Mutating a minibinder against the ribosomal protein mS25

The target was mS25, a protein of the small subunit of the mitochondrial ribosome.

Target sequence: MPFMKGREPIRRTLKYLNAGKLVLKDKVRIFSVNYNTYGAHHAGARDFVFWNIPQIQFKNPEVQVLTLKNMTPSPFVRCYFDDGRDMLIDLDSRNRNDIIDHLVKVVGKTREQLDAEERLKESKDNPANFGYGCGRHCICEIPGQVPCPGTVPLPDHMRGKILFAPK

The 89-residue starting binder: GIAELFAEALEAAKDDEDALMDAFMAAFEILYYEVKEMSESEGLETIYQVFGVLYDLKKNVSPEQAEVVVDMIYDLYFLQEYYKEMKGQ

Backbone model:
């Protein structure tokens, strides 16, 4: 089982965690992996668990990720959806890269979905968008800028050169 | 050995955080696959040597980079525990 500290993802470099490819569909609630610590046809699944499970947990913090060892003759992933249905995905004799590519295809968000979500996030979080539900509360050029340049002009003493005699 | 690979690669990259992380991940992947071919005792000894390299590096880098090295130490601890499970069963 990958090392987990409570609800936080496994500590790896942020660069490594962000490189994960698998962003699960919104309907996925539980992502479980069954594999054995032995057997050549489980080797890809073992590599997948070591390298990719931390990335999957990091990219999908709302999904419960489970690993179950030495319970079945062949390795598989079982995804449980919010409607109570499940899907079983065979990992037998696949290498780790094939496993990831297959999972992205079957239970991952498509490139089109990810691009659409990114455009929506940019629309909300661009410098011109602010307020509730956005990453910026205010149109400030610098975070925490007071007074806000979009609503109230700066007092005269806070503007560039004083237009009248210095004090 | 592999510990020497880590020491050389990380030392060459210690002044650039992105290079440091890239060097670690490359060497770490080599370590992962190499210890799979070793006996349990040989693999654990190799991992212990790499721990030594990382602790020495942590003392010799800036405080900001030391935080990155701590993450590397946790990665190596994770590998050690995983390796014990795979070999000890």
């Amino acid at each position: 089982m990958p090392f987990m500290k409570g609800r936080e993802p496994i500590r790896r470099t942020l660069k490594y965690l962000n490189a994960g490819k698998l962003v699960l569909k919104d309907k996925v609630r539980i992502f479980s992996v069954n594999y054995n610590t032995y057997g050549a046809h489980h080797a890809g699944a073992r590599d997948f668990v070591f390298w990719n499970i931390p990335q999957i947990q990091f990219k999908n913090p709302e999904v419960q990720v489970l690993t179950l060892k030495n319970m079945t003759p062949s390795p598989f992933v079982r995804c449980y959806f919010d409607d109570g249905r499940d899907m079983l995905i065979d990992l037998d004799s696949r290498n780790r890269n094939d496993i990831i590519d297959h999972l992205v295809k079957v239970v991952g968000k498509t490139r089109e979905q990810l691009d659409a979500e990114e455009r929506l996030k940019e629309s909300k979080d661009n410098p011109a968008n602010f307020g509730y539900g956005c990453g910026r509360h205010c149109i400030c050029e610098i975070p925490g800028q007071v007074p806000c340049p979009g609503t109230v002009p700066l007092p005269d003493h806070m503007r560039g050169k004083i237009l009248f005699a210095p004090k | 050995g592999i510990a020497e690979l880590f020491a050389e690669a990380l030392e060459a990259a210690k002044d650039d955080e992105d290079a440091l992380m890239d060097a670690f991940m490359a060497a770490f992947e080599i370590l992962y696959y190499e210890v799979k071919e070793m006996s349990e005792s040989e693999g654990l000894e190799t991992i212990y040597q790499v721990f030594g390299v990382l602790y020495d590096l942590k003392k010799n880098v800036s405080p900001e980079q030391a935080e990155v090295v701590v993450d590397m130490i946790y990665d190596l601890y994770f590998l050690q525990e995983y390796y014990k499970e795979m070999k000890g069963q």

The site comprised helical residues of mS25, including Lys15, Asp47, Phe50, Trp51 and Arg96, together with its N-terminal loop and Lys69 on a strand. The binder met this surface with its second and fourth helices. All structures and binding changes described here came from computed predictions of each interface, not from measurement. Each candidate was made from the incumbent, the best design at that point.

1. The predicted interface for D22W+F28V was worse than that of the incumbent. On helix 2, Asp22 had formed a salt bridge with target Lys15, while Phe28 lay against target Phe50 and Trp51. The candidate could not be placed reliably, and either the lost charge or the lost ring may have been responsible.

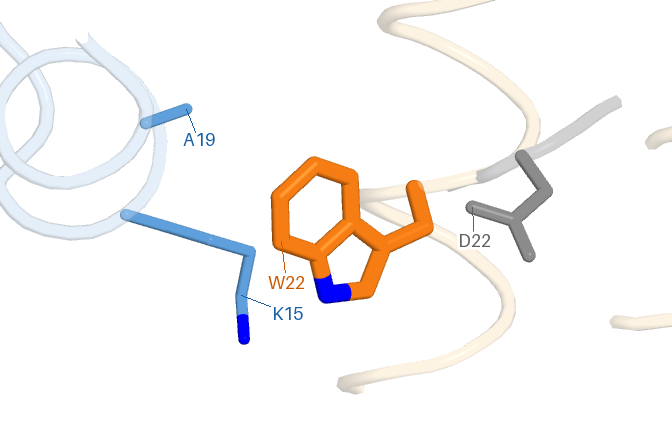
D22W is shown with the old side chain gray, the new one orange, and target Lys15 and Ala19 blue. The close-ups each come from a single predicted structure, whose polar contacts are dashed; only those that persist from model to model count as bonds in the text.

2. The Y32N+Y33N candidate was dropped, with far worse predicted binding. Binder Tyr32 had hydrogen-bonded to target Asp47 and rested against Phe50 and Trp51, and its neighbor Tyr33 had hydrogen-bonded to target Arg96. No dependable complex emerged. Asparagine can form hydrogen bonds, but probably lacked the necessary reach and surface.

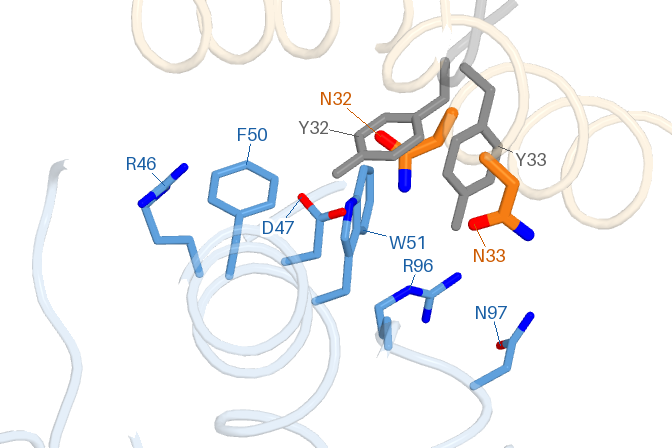
Y32N+Y33N is shown with target Asp47, Phe50, Trp51 and Arg96.

3. Predicted affinity after E29G was greatly reduced. Binder Glu29 had lain against target Trp51, and without it the binder's position became uncertain. Glycine removes the side chain and also tends to destabilize helices, so both packing and helix 2 itself may have suffered.

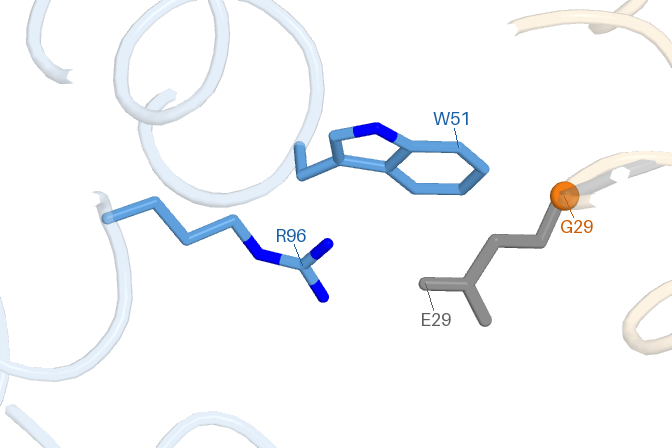
E29G is overlaid on the earlier design's pose, beside target Trp51 and Arg96.

4. After Y32E, the binder was expected to hold the target far more loosely than the incumbent did. Although it gave no trustworthy pose, this candidate isolated binder position 32. Glutamate presumably gave up aromatic packing with target Phe50 and Trp51 while bringing a like charge close to Asp47.

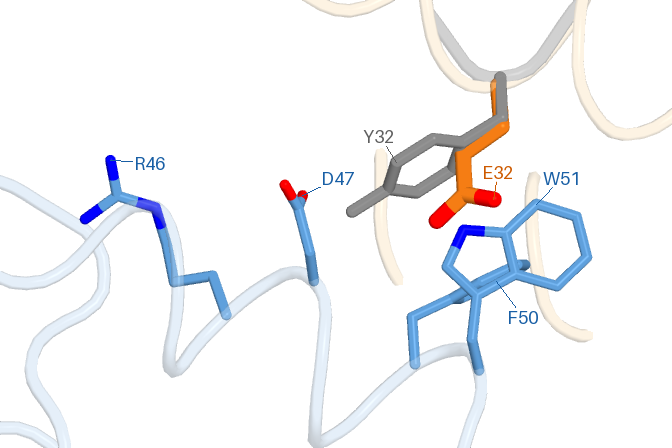
Y32E is overlaid on the earlier design's pose, beside target Asp47, Phe50 and Trp51.

5. Bearing Y33I+K36L, the binder was predicted to bind much less strongly. Its Tyr33 had hydrogen-bonded to target Arg96, and its Lys36 had paired with target Asp47. The new contacts were unresolved, but neither aliphatic replacement could supply such polar interactions.

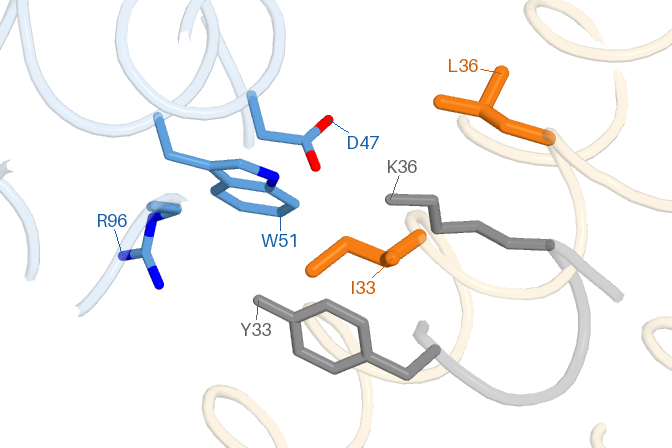
Y33I+K36L is shown with target Asp47, Trp51 and Arg96.

6. When V70T+Y82D was introduced into helix 4, predicted binding improved, and the candidate became the incumbent. Binder position 70 made no lasting target contact before or after. Asp82 still touched target Phe50 but lost the tyrosine's hydrogen bond to the Arg46 backbone, and binder Met86 parted from target Thr37 and Arg46. These contacts did not explain the gain.

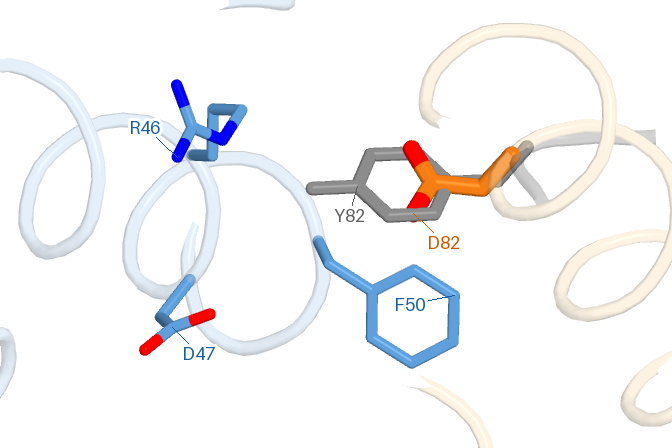
Y82D is shown with target Arg46, Asp47 and Phe50.

7. The computed interface for Y32M+Y33F was far worse than the incumbent's, and no clear binding arrangement appeared. Binder Tyr33 had only grazed the target in this incumbent, whereas Tyr32 still engaged target Asp47, Phe50 and Trp51. Losing Tyr32 was therefore the likelier cause, although the mutations were not separated.

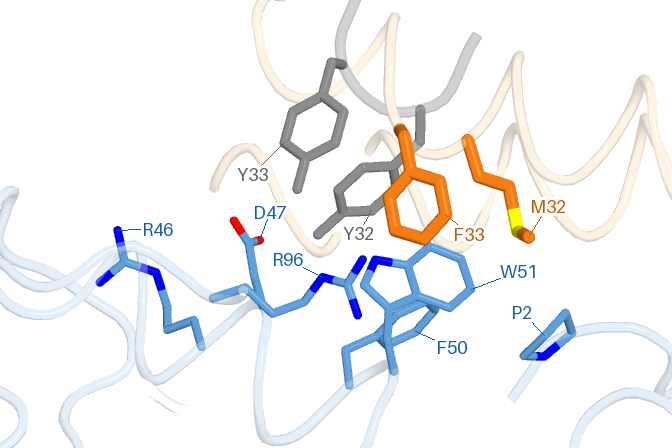
Y32M+Y33F is shown with target Asp47, Phe50, Trp51 and Arg96.

8. The D22E+F28I candidate was discarded, with much weaker predicted binding and no reliable placement. Glutamate preserved the charge that had paired with target Lys15, and isoleucine preserved the hydrophobicity suited to target Phe50 and Trp51. Length or shape thus seemed to matter at one or both positions.

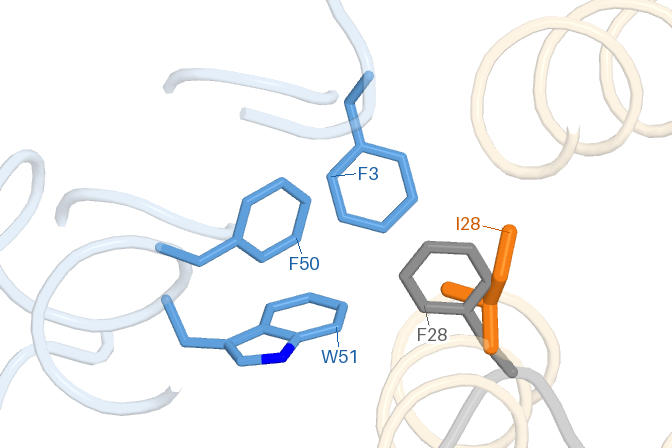
F28I is shown with target Phe3, Phe50 and Trp51.

9. Predicted affinity after M21D+D82F improved, and both mutations were carried forward. Binder Asp21 touched target Thr13, as methionine had. Binder Phe82 kept the contact with target Phe50 and added one with Arg46. A ring can lie against both aromatic and arginine side chains, which plausibly helped, but either mutation could have produced the gain.

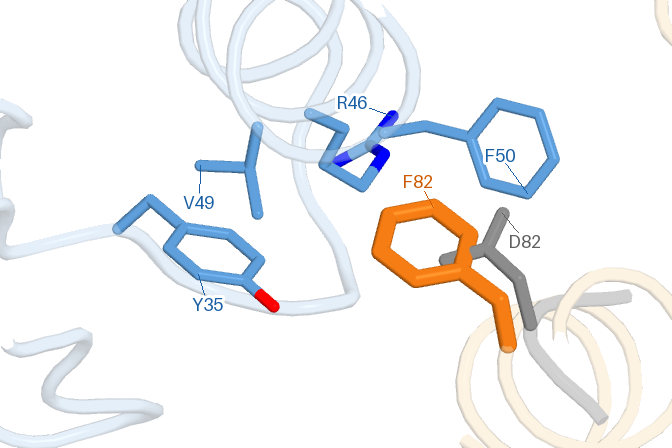
D82F is shown with target Tyr35, Arg46, Val49 and Phe50.

10. After Y32T+L79I, the binder's modelled hold on the target was far looser than the incumbent's. Its Tyr32 and Leu79 had converged on target Phe50 from separate helices. The new geometry was uncertain, but the two β-branched replacements may have covered that ring poorly or strained their helices.

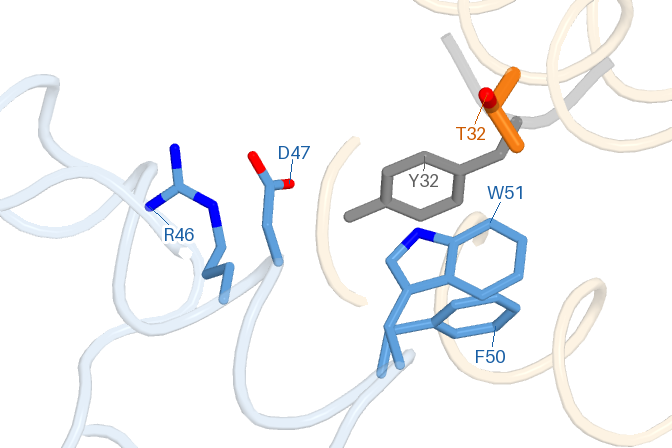
Y32T is overlaid on the earlier design's pose, beside target Asp47, Phe50 and Trp51.

11. Bearing F78E, the binder was predicted to bind much more strongly, and it became the incumbent. On helix 4, Phe78 had leaned on target Phe50. Glu78 instead lay against target Met1 and Pro2 and hydrogen-bonded to the Met1 backbone. Binder Met25 and Phe28 also gained contact with target Phe3, as did binder Asp21 with target Arg12. Replacing the bulky ring with a flexible chain may have let the target's N-terminal loop settle against the binder.

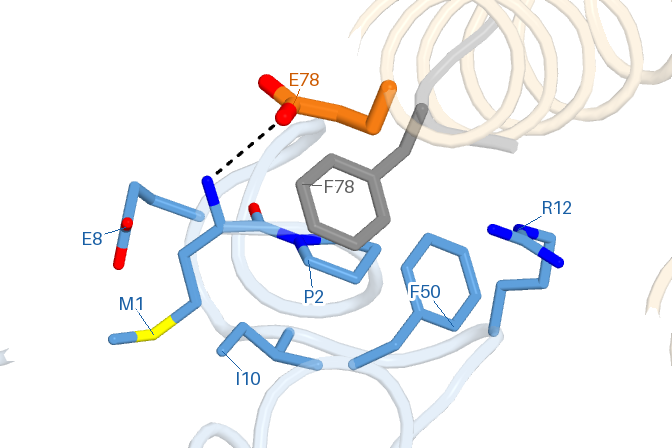
F78E is shown with target Met1, Pro2, Arg12 and Phe50.

12. When D21Q was introduced, predicted binding weakened. Binder Asp21 had by now formed a salt bridge with target Arg12, whereas neutral Gln21 rested on target Thr13. Farther away, binder Glu85 lost a backbone hydrogen bond with target Thr37 and its packing against Lys69. The result suggested that a negative charge beside Arg12 was useful.

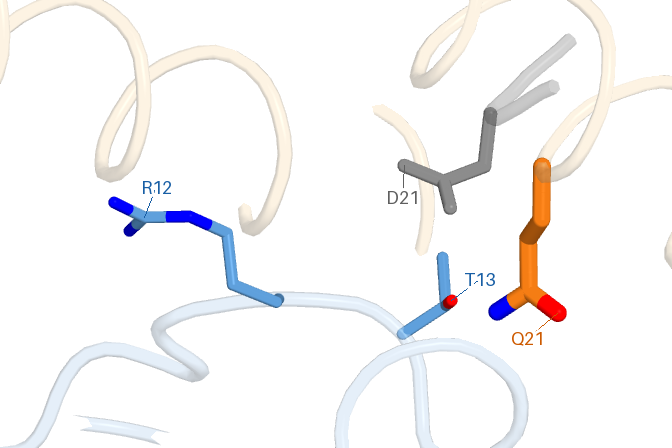
D21Q is shown with target Arg12 and Thr13.

13. The predicted interface for E17Y+L79I was worse than the incumbent's. Binder Glu17 had lacked a consistent partner, but Tyr17 lay against target Arg12 and hydrogen-bonded to its backbone. Binder Ile79 touched target Phe50, as leucine had. The contacts left the decline unexplained, showing that added interactions need not improve a design.

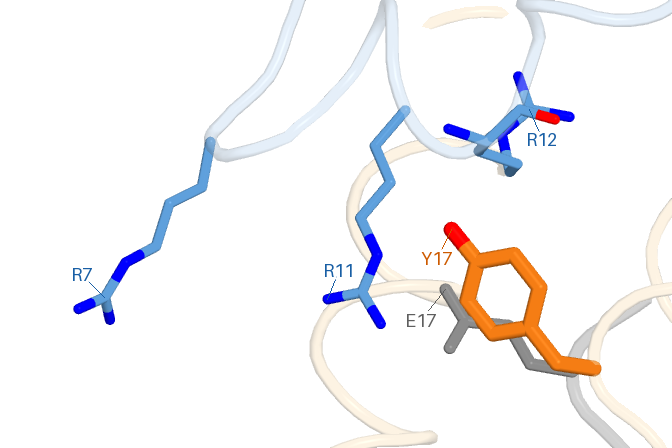
E17Y is shown with target Arg7, Arg11 and Arg12.

14. The D75M candidate was set aside, with weaker predicted binding. On helix 4, Asp75 had formed a salt bridge with target Arg12 and a hydrogen bond to the Phe3 backbone. Methionine retained only the packing against Phe3, and binder Glu78 lost its hydrogen bond to target Met1. The carboxylate had probably helped to organize the target's loop.

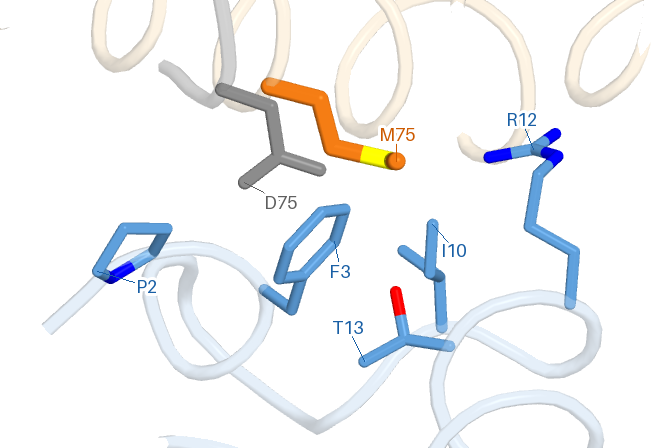
D75M is shown with target Pro2, Phe3 and Arg12.

15. Computed affinity after Y33R fell sharply. Binder Tyr33 had touched target Asp47 and hydrogen-bonded to Arg96, but Arg33 found no stable partner, perhaps because the two arginines repelled each other. Binder Asp21 also lost its salt bridge with target Arg12. New contacts from binder Asp71 to target Gly6, Arg7 and Glu8 did not compensate.

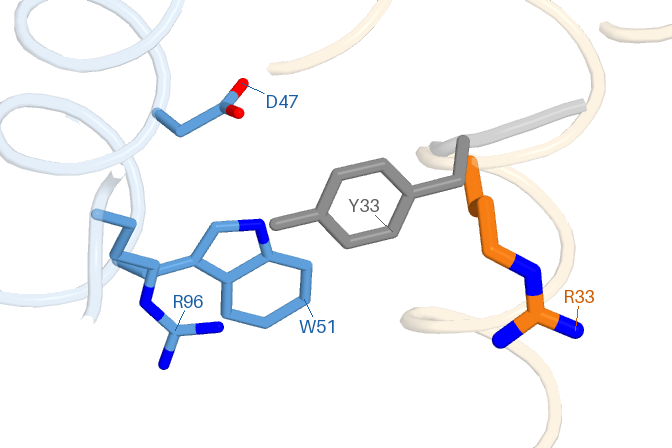
Y33R is shown with target Asp47, Trp51 and Arg96.

16. After F28V+D75L, the binder was expected to hold the target more loosely than the incumbent did. Its Phe28 had spanned target Phe3, Phe50 and Trp51, whereas the smaller valine reached only Trp51. Binder Leu75 still touched target Phe3 but lost both of aspartate's polar links. Either loss could have mattered, despite a new salt bridge between binder Glu17 and target Arg12.

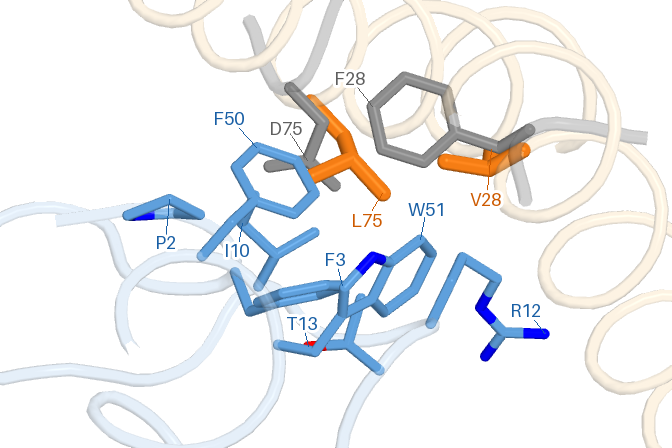
F28V+D75L is shown with target Phe3, Arg12, Phe50 and Trp51.

17. Bearing D71H+E78M, the binder was predicted to bind with about the same strength, so the incumbent stayed. Binder Asp71 had only brushed the loop, while His71 lay against target Ile10 and Arg12 and made a backbone hydrogen bond with the latter. Binder Met78 kept contact with target Pro2 but lost Met1, and binder Tyr74 left target Lys5. Gains and losses may have cancelled, or a flexible chain at position 78 may have sufficed without a hydrogen bond.

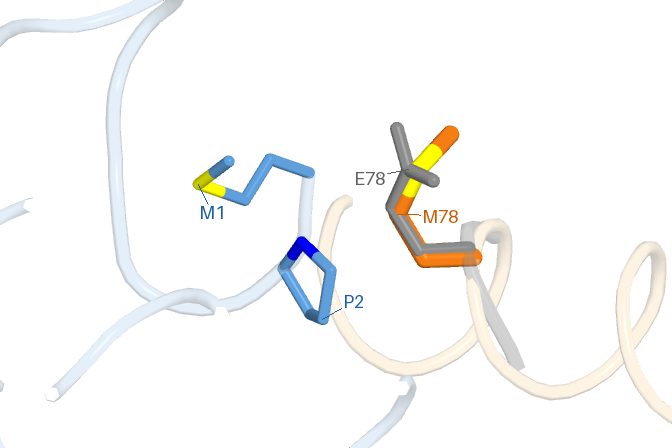
E78M is shown with target Met1 and Pro2.

The best design overall was candidate 11, which differed from the start by M21D+V70T+F78E+Y82F. Its interface was confidently modelled, and its predicted binding was far better than the starting binder's.

Final sequence: GIAELFAEALEAAKDDEDALDDAFMAAFEILYYEVKEMSESEGLETIYQVFGVLYDLKKNVSPEQAEVVTDMIYDLYELQEFYKEMKGQ

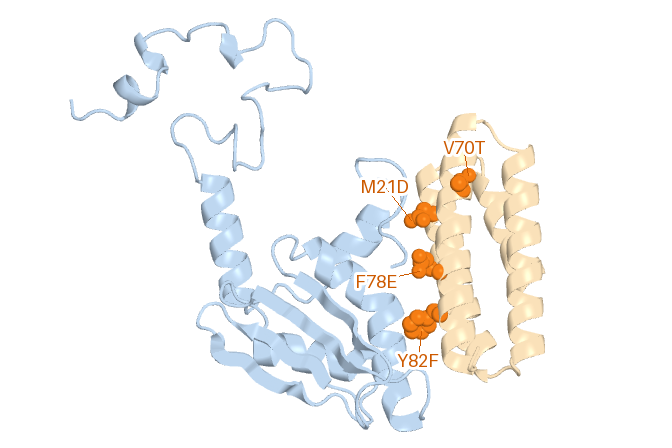
The final complex is shown with the target pale blue, the binder pale orange, and side chains that differ from the start as orange spheres.

The predictions favored a binder that met the target's aromatic patch with rings of its own. On helix 2, Phe28 and Tyr32 covered target Phe50 and Trp51, with Tyr32 also hydrogen-bonding to Asp47, while binder Glu29 and Tyr33 engaged target Arg96. Binder Leu79 and Phe82 added packing against target Phe50, and binder Asp22 and Lys36 paired with target Lys15 and Asp47, although none of these four binder positions was tested alone.

Along the target's N-terminal loop, the predictions favored aspartates at binder positions 21 and 75, both paired with target Arg12, and glutamate over phenylalanine at position 78. They disfavored neutral replacements for those aspartates, glycine at position 29, arginine at position 33, and every candidate that gave up the binder's Phe28 or Tyr32.